# Minibinder designs against a Bacteroidota ASCH domain-containing protein

The target is an ASCH domain-containing protein from Bacteroidota, possibly just one domain of it.

Target sequence: MKTISIRQPWASLICHGIKDIENRTWSCPKKYLGQRVLIHSSGKPLNYDNFYDSILTNEQLLALPENKEWKDFNFCTGSIIGSVKIVDCVQNHSSIWAEKGVYNWVLKDAILFDKPISNVKGKLSFWDYPYCGIEER

Starting binder sequence: MIDFSDLSDETIKKVAEELKKDLPKYADKISEDVVRETFEELSEYIEENGISKGLRRYRFMKILKEVLKKQ

Folding the sequences together gives this model.
Amino acid sequence: MKTISIRQPWASLICHGIKDIENRTWSCPKKYLGQRVLIHSSGKPLNYDNFYDSILTNEQLLALPENKEWKDFNFCTGSIIGSVKIVDCVQNHSSIWAEKGVYNWVLKDAILFDKPISNVKGKLSFWDYPYCGIEER
Amino acid sequence: MIDFSDLSDETIKKVAEELKKDLPKYADKISEDVVRETFEELSEYIEENGISKGLRRYRFMKILKEVLKKQ
């Protein structure tokens, strides 16, 4: 199954259905539009000192769920944590998660796995992970 | 004890103006009084519960949202 690596906290925000955009300097290949991909979480393990003021905008912070604390998100790394459908690739999307000057991959139907698949090394671009999608129903 | 009650009026005004620019949907509800109340509640939260330095802005925005609902 095709997989993309995304740094935390963005990978978990995507799989929780909060972040609806993946920002990339390259356009999503047309063959992946409408397709579901696995989300591999990468980067250094988060601690609360690393999450601070430069990561999220005020608007993005205000959009986070009121009934969750930051610790309620699983920010594990080196793991397949869920999946999402890539539905479009545009520029200058109106989402609060969209960055200017890059491609905005529009995401829908996020799934967070109950248990992450740990100890998975990330790769660049789209890469193959041997995953049976039967559990995705 | 962390206490934000000593923030100058200039600082509160600057924060209010920055928040209005960042949150245009809420600009009519954001005032210096709202910002000062948010800092006061944040001080109380930190005193009672503690919080990592990197989560203070996160907590400020959650409290701000609650204060704005009262307006």

All structures here are computer models, and every binding outcome is predicted from them rather than measured.

## Design 1

The binder mutations are Gly54Val and Met61Thr, both in helix 4. Gly54 grazes target Tyr48, Asp49 and Phe51, while Met61 rests against target Asn58, Leu61 and Leu62.

The design is predicted to bind far more weakly than the starting binder, which remains the incumbent. No reliable binding mode emerges. Short, polar threonine probably covers the target leucines poorly, and both new residues are β-branched, which helices disfavor.

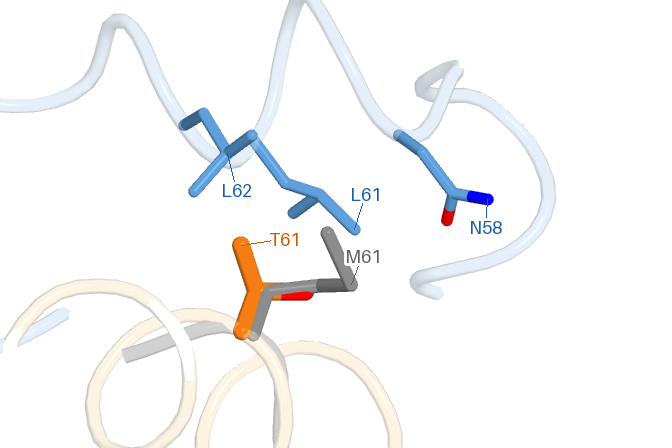
Met61Thr beside target Asn58, Leu61 and Leu62, with the old side chain gray, the new one orange and target residues blue. Each close-up shows one of several predicted models, with close polar atoms joined by dashes; the text follows the consensus of the predictions, so the two can differ.

## Design 2

Asp22Tyr and Arg57Ser replace two hydrogen-bond partners of target Asn58. Arg57, in helix 4, also bonds to the backbone of target Asp53 and Leu56 and lies against Asp53 and Leu61.

Predicted binding is much weaker, and the incumbent stays. The model cannot place the binder with confidence, plausibly because serine is too short to span arginine's partners and tyrosine cannot mimic aspartate.

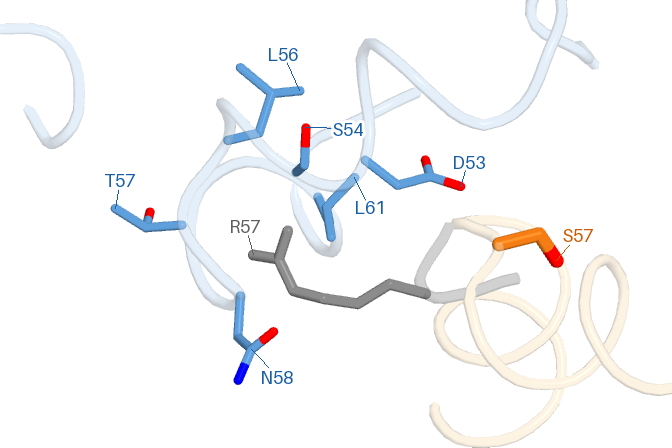
Arg57Ser with target Asp53, Leu56, Asn58 and Leu61.

## Design 3

Leu23Pro and Ser52Ala alter binder loops. Leu23 sits against target Asn58, Glu59 and Leu62, and Ser52 against target Tyr48.

This pair is predicted to bind far more weakly and is dropped. Its docking is uncertain. Proline may distort the loop and give up leucine's packing, though the two effects are not separated.

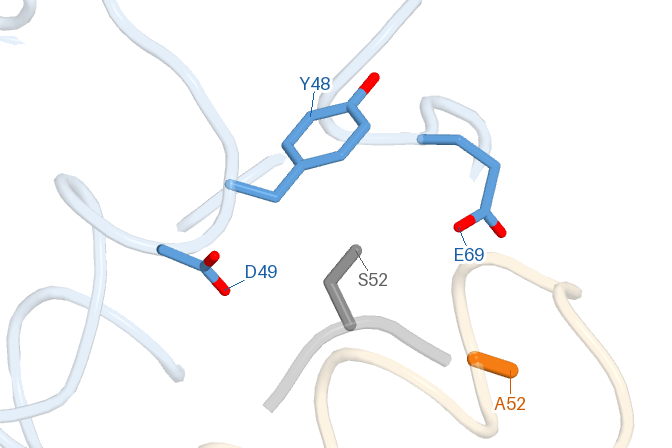
Ser52Ala, overlaid on the incumbent's pose, near target Tyr48 and Asp49.

## Design 4

Helix 4 receives Lys53Ala, Leu55Met, Glu66Gln and Lys69Arg. Lys53 skims target Asp49, and Leu55 contacts target Tyr48, Phe51 and Trp70. Binder Glu66 has no stable partner, while Lys69 forms a salt bridge with target Glu66.

The design is predicted to bind more tightly, and all four mutations enter the new incumbent. Met55 meets target Asp49, Phe51 and Trp70, Ala53 stays clear, Arg69 keeps the bridge, and Gln66 brushes target Glu66. Binder Ser52 and Lys65 gain hydrogen bonds to the backbone of target Asp49 and Leu64, respectively, although Lys65 loses its salt bridge. Removing a negative charge near target Glu66 may help, but no mutation can be credited alone.

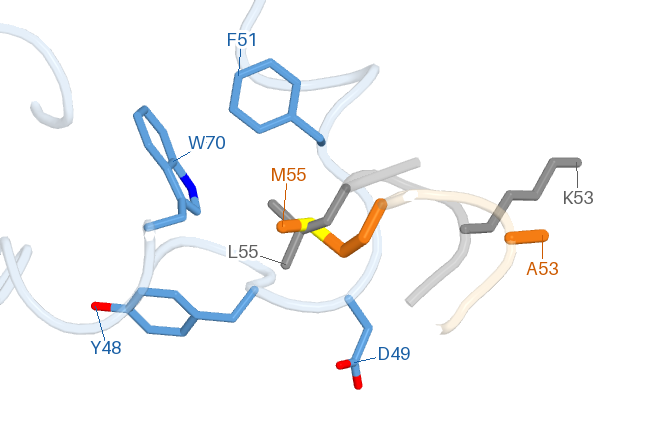
Leu55Met and Lys53Ala with target Tyr48, Asp49, Phe51 and Trp70.

## Design 5

The mutations are Arg57Met, Tyr58Ile, Arg59Leu and Lys65Tyr. Arg57 bonds to target Leu56 and Asn58, and Arg59 pairs with target Glu69. Tyr58 nestles against target Phe51, Leu64 and Trp70 and bonds to the Lys68 and Trp70 backbone. Lys65 bonds to the backbone of target Leu62 and Leu64.

Far weaker binding is predicted, so none is kept. No dependable complex forms, probably because helix 4 loses much of its hydrogen bonding and positive charge.

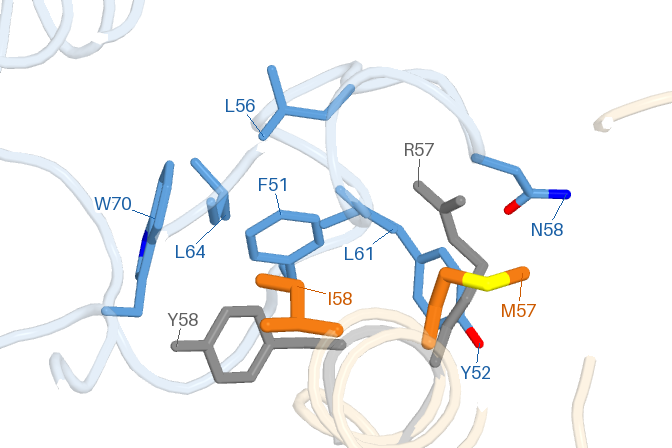
Tyr58Ile and Arg57Met, overlaid on the incumbent's pose, with target Asn58, Leu61, Leu64 and Trp70.

## Design 6

This design combines Asp22Glu, Leu23Phe, Arg59Lys and Met61Glu. Asp22, Leu23 and Met61 converge on target Asn58, the latter two also covering Leu62, while Arg59 bridges to target Glu69.

The incumbent holds, as the variant is predicted to bind much more weakly. Its placement is unresolved. A charged glutamate against the target's leucines is the likeliest liability.

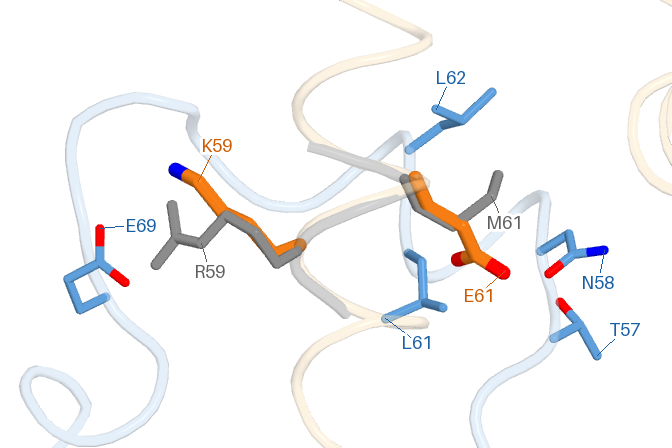
Met61Glu and Arg59Lys, overlaid on the incumbent's pose, with target Asn58, Leu61, Leu62 and Glu69.

## Design 7

Thr11Asn, Lys29Leu and Glu48Lys fall in binder helices 1, 2 and 3. None of the old residues touches the target consistently.

Tighter binding is predicted, and the design becomes the incumbent. The new residues also stay off the interface, and binder Met55 loses its contact with target Asp49. The contacts do not explain the gain.

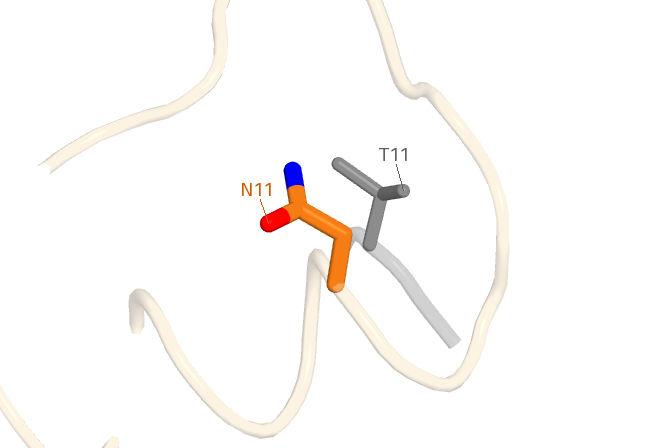
Thr11Asn, with no target residue near enough to draw.

## Design 8

The mutations are Leu19Phe, Arg57Glu, Lys62Gln and Lys65Tyr. Leu19 grazes target Asn58, and Arg57 now adds a salt bridge with target Asp53 to its hydrogen bonds. Lys62 bonds to the backbone of target Pro65, Glu66 and Lys68, and Lys65 to that of Leu62 and Leu64.

The design is predicted to bind far more weakly and is discarded. It has no convincing pose. Glu57 would likely repel target Asp53, and neither lysine replacement offers a cation to the backbone carbonyls.

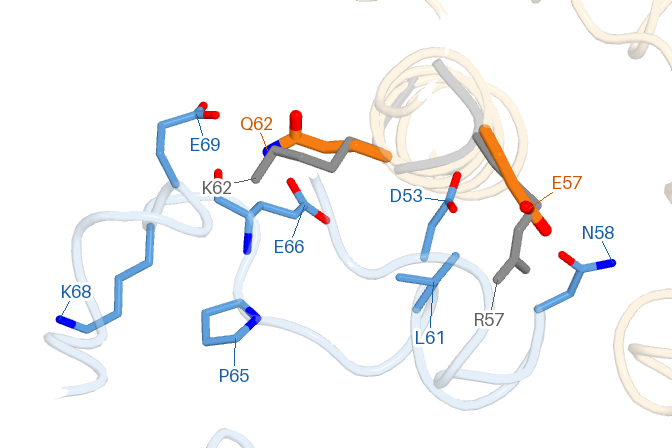
Arg57Glu and Lys62Gln, overlaid on the incumbent's pose, with target Asp53, Asn58, Glu66 and Lys68.

## Design 9

Arg57Ala, Lys62Leu and Lys65Glu replace the helix 4 residues that hydrogen-bond to the target backbone between Asp53 and Lys68.

Predicted affinity falls sharply, leaving the incumbent in place. No trustworthy complex results. None of the new side chains can donate those bonds, and Glu65 may also repel target Glu66.

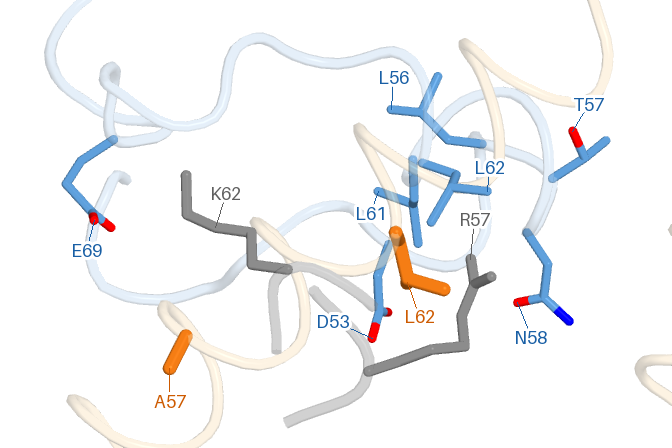
Arg57Ala and Lys62Leu, overlaid on the incumbent's pose, with target Asp53, Leu56, Leu62 and Glu69.

## Design 10

Gly54Ala accompanies Arg57Glu. Gly54 lightly touches target Phe51 and Asp53, and Arg57 engages target Asp53, Leu56, Asn58 and Leu61.

The pair is predicted to bind much more weakly and is not adopted. The binder finds no settled position. Charge reversal beside target Asp53 seems a likelier cause than alanine's added methyl group.

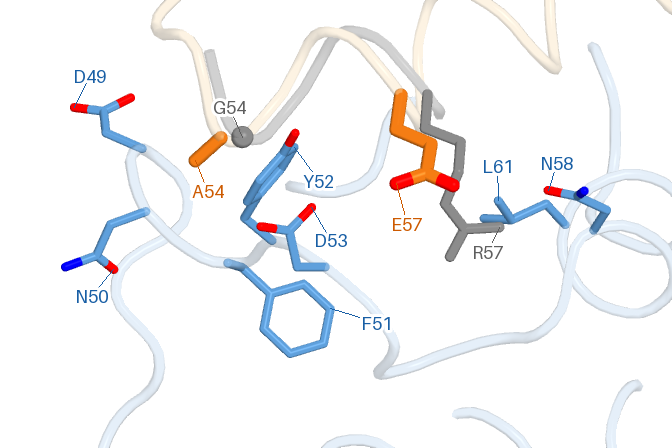
Arg57Glu and Gly54Ala with target Phe51, Asp53, Asn58 and Leu61.

## Design 11

Arg57Ala returns with Lys65Arg. Arg57 holds the target's Asp53 to Leu61 stretch, while Lys65 bonds to the backbone of target Leu62 and Leu64 and leans on Leu62 and Glu66.

Binding is predicted to be far weaker, and the incumbent stands. Arg65 reproduces lysine's contacts, whereas Ala57 merely brushes target Leu61. That points to the missing Arg57 network as the main cost.

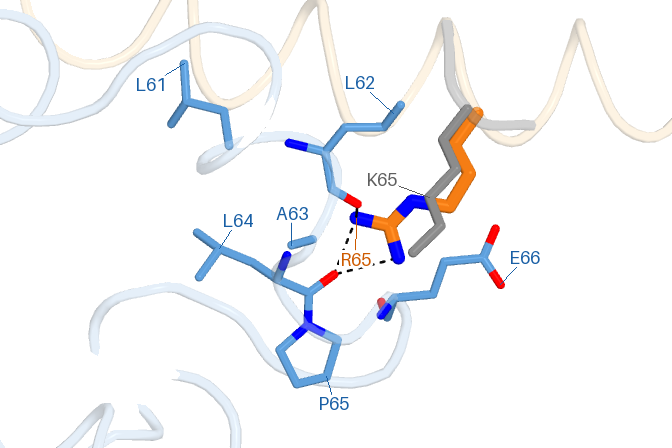
Lys65Arg with target Leu62, Leu64 and Glu66.

## Design 12

Helix 4 takes Gly54His, Met55Ile, Arg59Tyr and Lys62Trp. Gly54 skims target Phe51 and Asp53, Met55 contacts target Phe51 and Trp70, Arg59 pairs with target Glu69, and Lys62 bonds to the target's Pro65, Glu66 and Lys68 backbone.

The design is predicted to bind more weakly and is set aside. His54 fits against target Tyr48 and Asp49, so that position can hold a side chain. Ile55 meets target Tyr48, Tyr52 and Trp70. Tyr59 and Trp62 lie against target Glu69, with Trp62 keeping only the Glu66 backbone bond. The new packing apparently cannot replace the lost charged interactions.

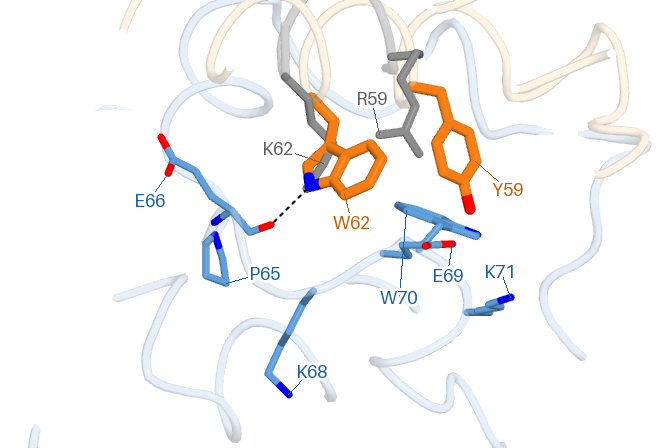
Lys62Trp and Arg59Tyr with target Glu66, Lys68 and Glu69.

## Design 13

The mutations are Leu23Val, Tyr26Pro, Arg59His and Lys62Arg. Leu23 and Tyr26 share target Leu62, with Leu23 also reaching Asn58 and Glu59. Arg59 and Lys62 grip the target's Pro65 to Glu69 loop.

Much weaker binding is predicted, and the incumbent is unchanged. Val23 retains only target Leu62, Pro26 disengages, and His59 and Arg62 just graze target Glu69. Arg62 makes none of lysine's backbone bonds here, suggesting that geometry matters as well as charge.

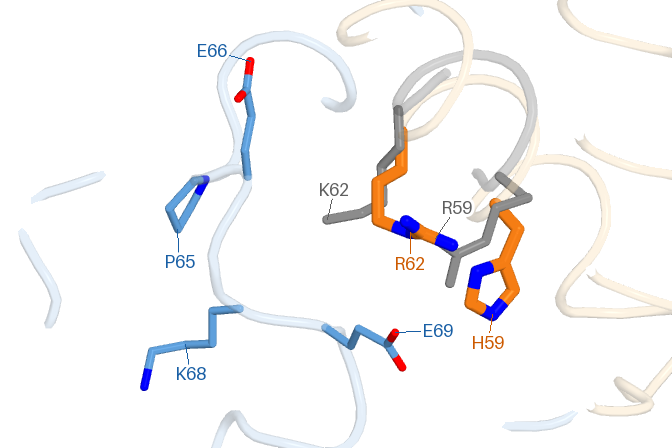
Lys62Arg and Arg59His with target Pro65, Glu66, Lys68 and Glu69.

## Design 14

Tyr58Leu is paired with Lys65Arg. Tyr58 contacts target Leu61, Leu64 and Trp70 and bonds to the Lys68 and Trp70 backbone. Lys65 engages target Leu62, Leu64 and Glu66.

This variant is predicted to bind more weakly and goes no further. Arg65 again preserves lysine's contacts. Leu58 keeps target Leu61 and Trp70 but loses Leu64 and the hydrogen bonds, so tyrosine's reach and hydroxyl probably matter.

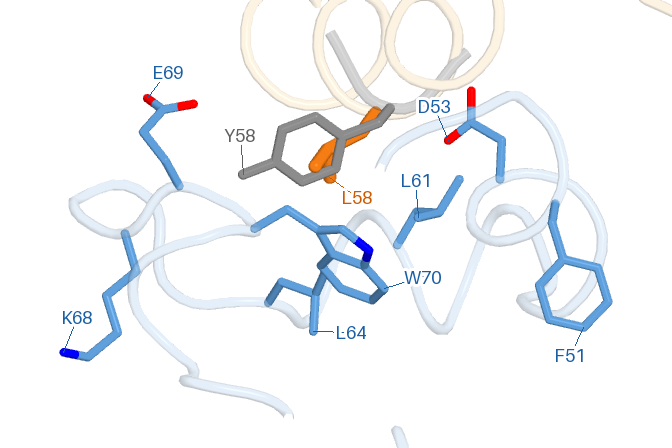
Tyr58Leu with target Leu61, Leu64, Lys68 and Trp70.

## Design 15

The mutations are Leu19Phe, Ser52Asp and Arg69Glu. Leu19 skims target Asn58, Ser52 bonds to the backbone of target Asp49, and Arg69 bridges to target Glu66.

Weaker binding is predicted, so the incumbent remains. Phe19 settles against target Asn58, but Asp52 only brushes target Tyr48 and Glu69 of the binder has no partner. The binder shifts, and its Tyr58 loses target Leu64 and Lys68. Adding acids near target Asp49 and Glu66 may be responsible.

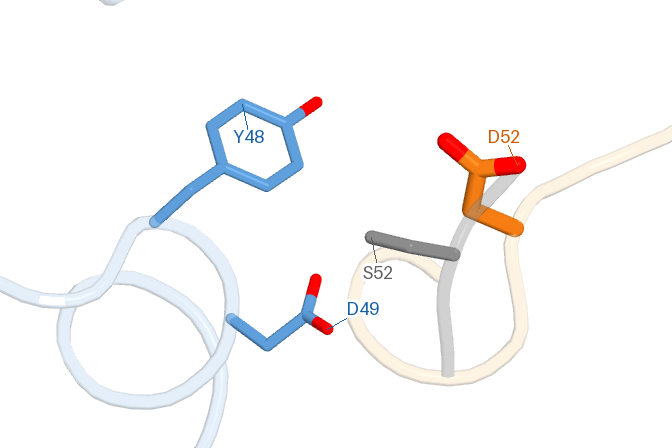
Ser52Asp with target Tyr48 and Asp49.

## Design 16

This design carries Leu19Lys, Lys65Tyr, Gln66Glu and Arg69Val. Leu19 grazes target Asn58. Lys65, Gln66 and Arg69 gather around target Glu66, with Lys65 also bonding to the nearby backbone.

It is predicted to bind far more weakly and is dropped. Lys19 remains marginal, Tyr65 keeps only packing on target Leu62, and Val69 makes no lasting contact. Binder Glu66 sits close to target Glu66, so repulsion probably compounds the lost bonds.

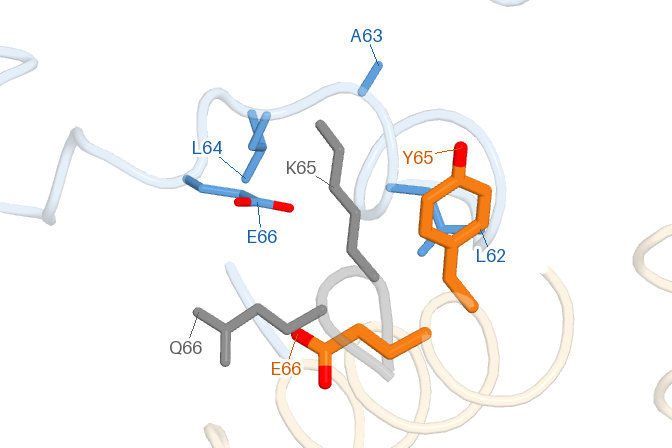
Lys65Tyr and Gln66Glu with target Leu62, Leu64 and Glu66.

## Design 17

Tyr26Gln changes a helix 2 residue resting on target Leu62. Ser52Pro changes the loop residue that bonds to the backbone of target Asp49.

The pair is predicted to bind more tightly and is carried into the new incumbent. Gln26 still contacts target Leu62, while Pro52 only brushes target Asp49. The contacts offer no clear reason, although proline might stiffen the loop before helix 4.

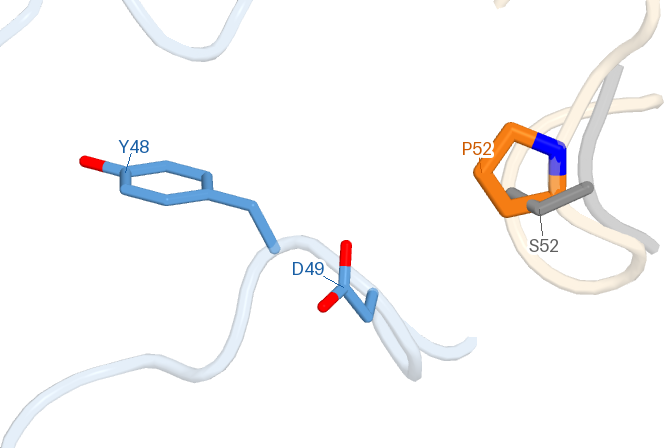
Ser52Pro with target Tyr48 and Asp49.

## Design 18

The mutations are Asn49His, Arg56Ile and Met61Ala. Only Met61 has consistent target contacts, with Asn58, Leu61 and Leu62.

Predicted binding weakens, and the incumbent is retained. His49 and Ile56 stay off the interface, and Ala61 reaches only target Leu61. Reduced coverage of the target helix is the likely cost.

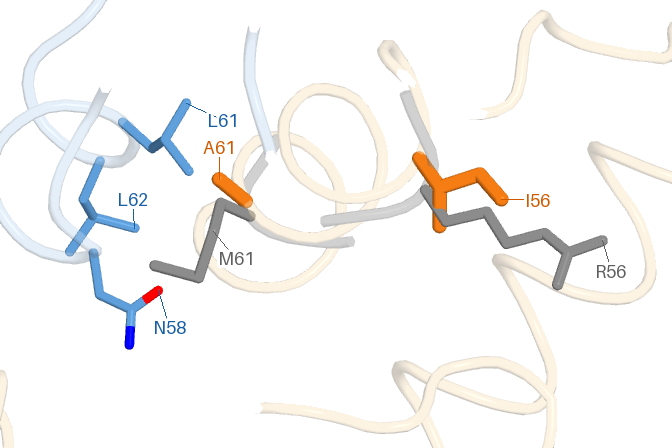
Met61Ala and Arg56Ile with target Asn58, Leu61 and Leu62.

## Design 19

Leu23Tyr, Gly54Met and Arg56Phe are tested together. Leu23 contacts target Asn58, Glu59 and Leu62, Gly54 skims target Tyr52 and Asp53, and Arg56 has no regular partner.

The design is predicted to bind much more weakly and is not kept. Its docking is unreliable. Tyrosine may fit poorly in leucine's place, though the other mutations could contribute.

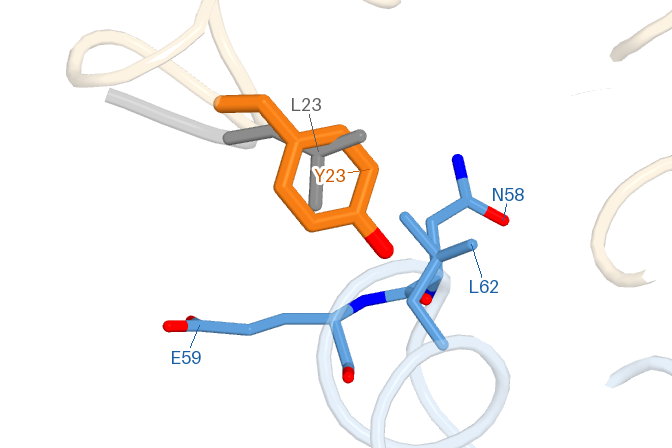
Leu23Tyr with target Asn58, Glu59 and Leu62.

## The resulting binder

Design 17 is the best overall, with a confidently modelled interface and far tighter predicted binding than the start. It carries Thr11Asn, Tyr26Gln, Lys29Leu, Glu48Lys, Ser52Pro, Lys53Ala, Leu55Met, Glu66Gln and Lys69Arg.

Final binder sequence: MIDFSDLSDENIKKVAEELKKDLPKQADLISEDVVRETFEELSEYIEKNGIPAGMRRYRFMKILKQVLRKQ

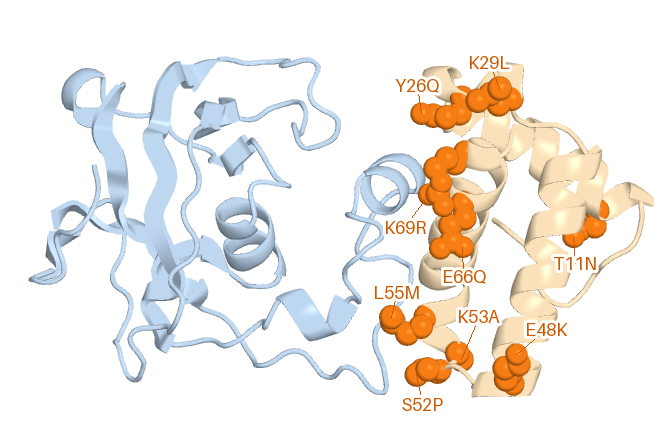
The final complex, with the target pale blue, the binder pale orange and side chains that differ from the start as orange spheres.

## What the target wants

The predictions favor a binder whose helix 4 combines hydrophobic packing with positively charged hydrogen-bond donors. Because mutations came in groups, individual preferences are inferences.

For packing, they favor Leu23 and Met61 against the target helix bearing Asn58 and Leu62, Met55 against target Trp70, and Tyr58 against target Leu61 and Leu64, where it also bonds to the backbone. For polar contacts, they favor Arg57 reaching target Asp53, Leu56 and Asn58, with Asp22 also bonding to that asparagine. Lys62 and Lys65 supply bonds to the target backbone, although arginine makes the same contacts at 65. Arg59 and Arg69 pair with target Glu69 and Glu66, respectively.

The predictions disfavor acids on helix 4's binding face, shorter side chains at binder positions 58 and 61, and above all replacing Arg57 or Leu23, which always accompanies a large predicted loss. The predicted gains come from designs that preserve this core and vary its surroundings.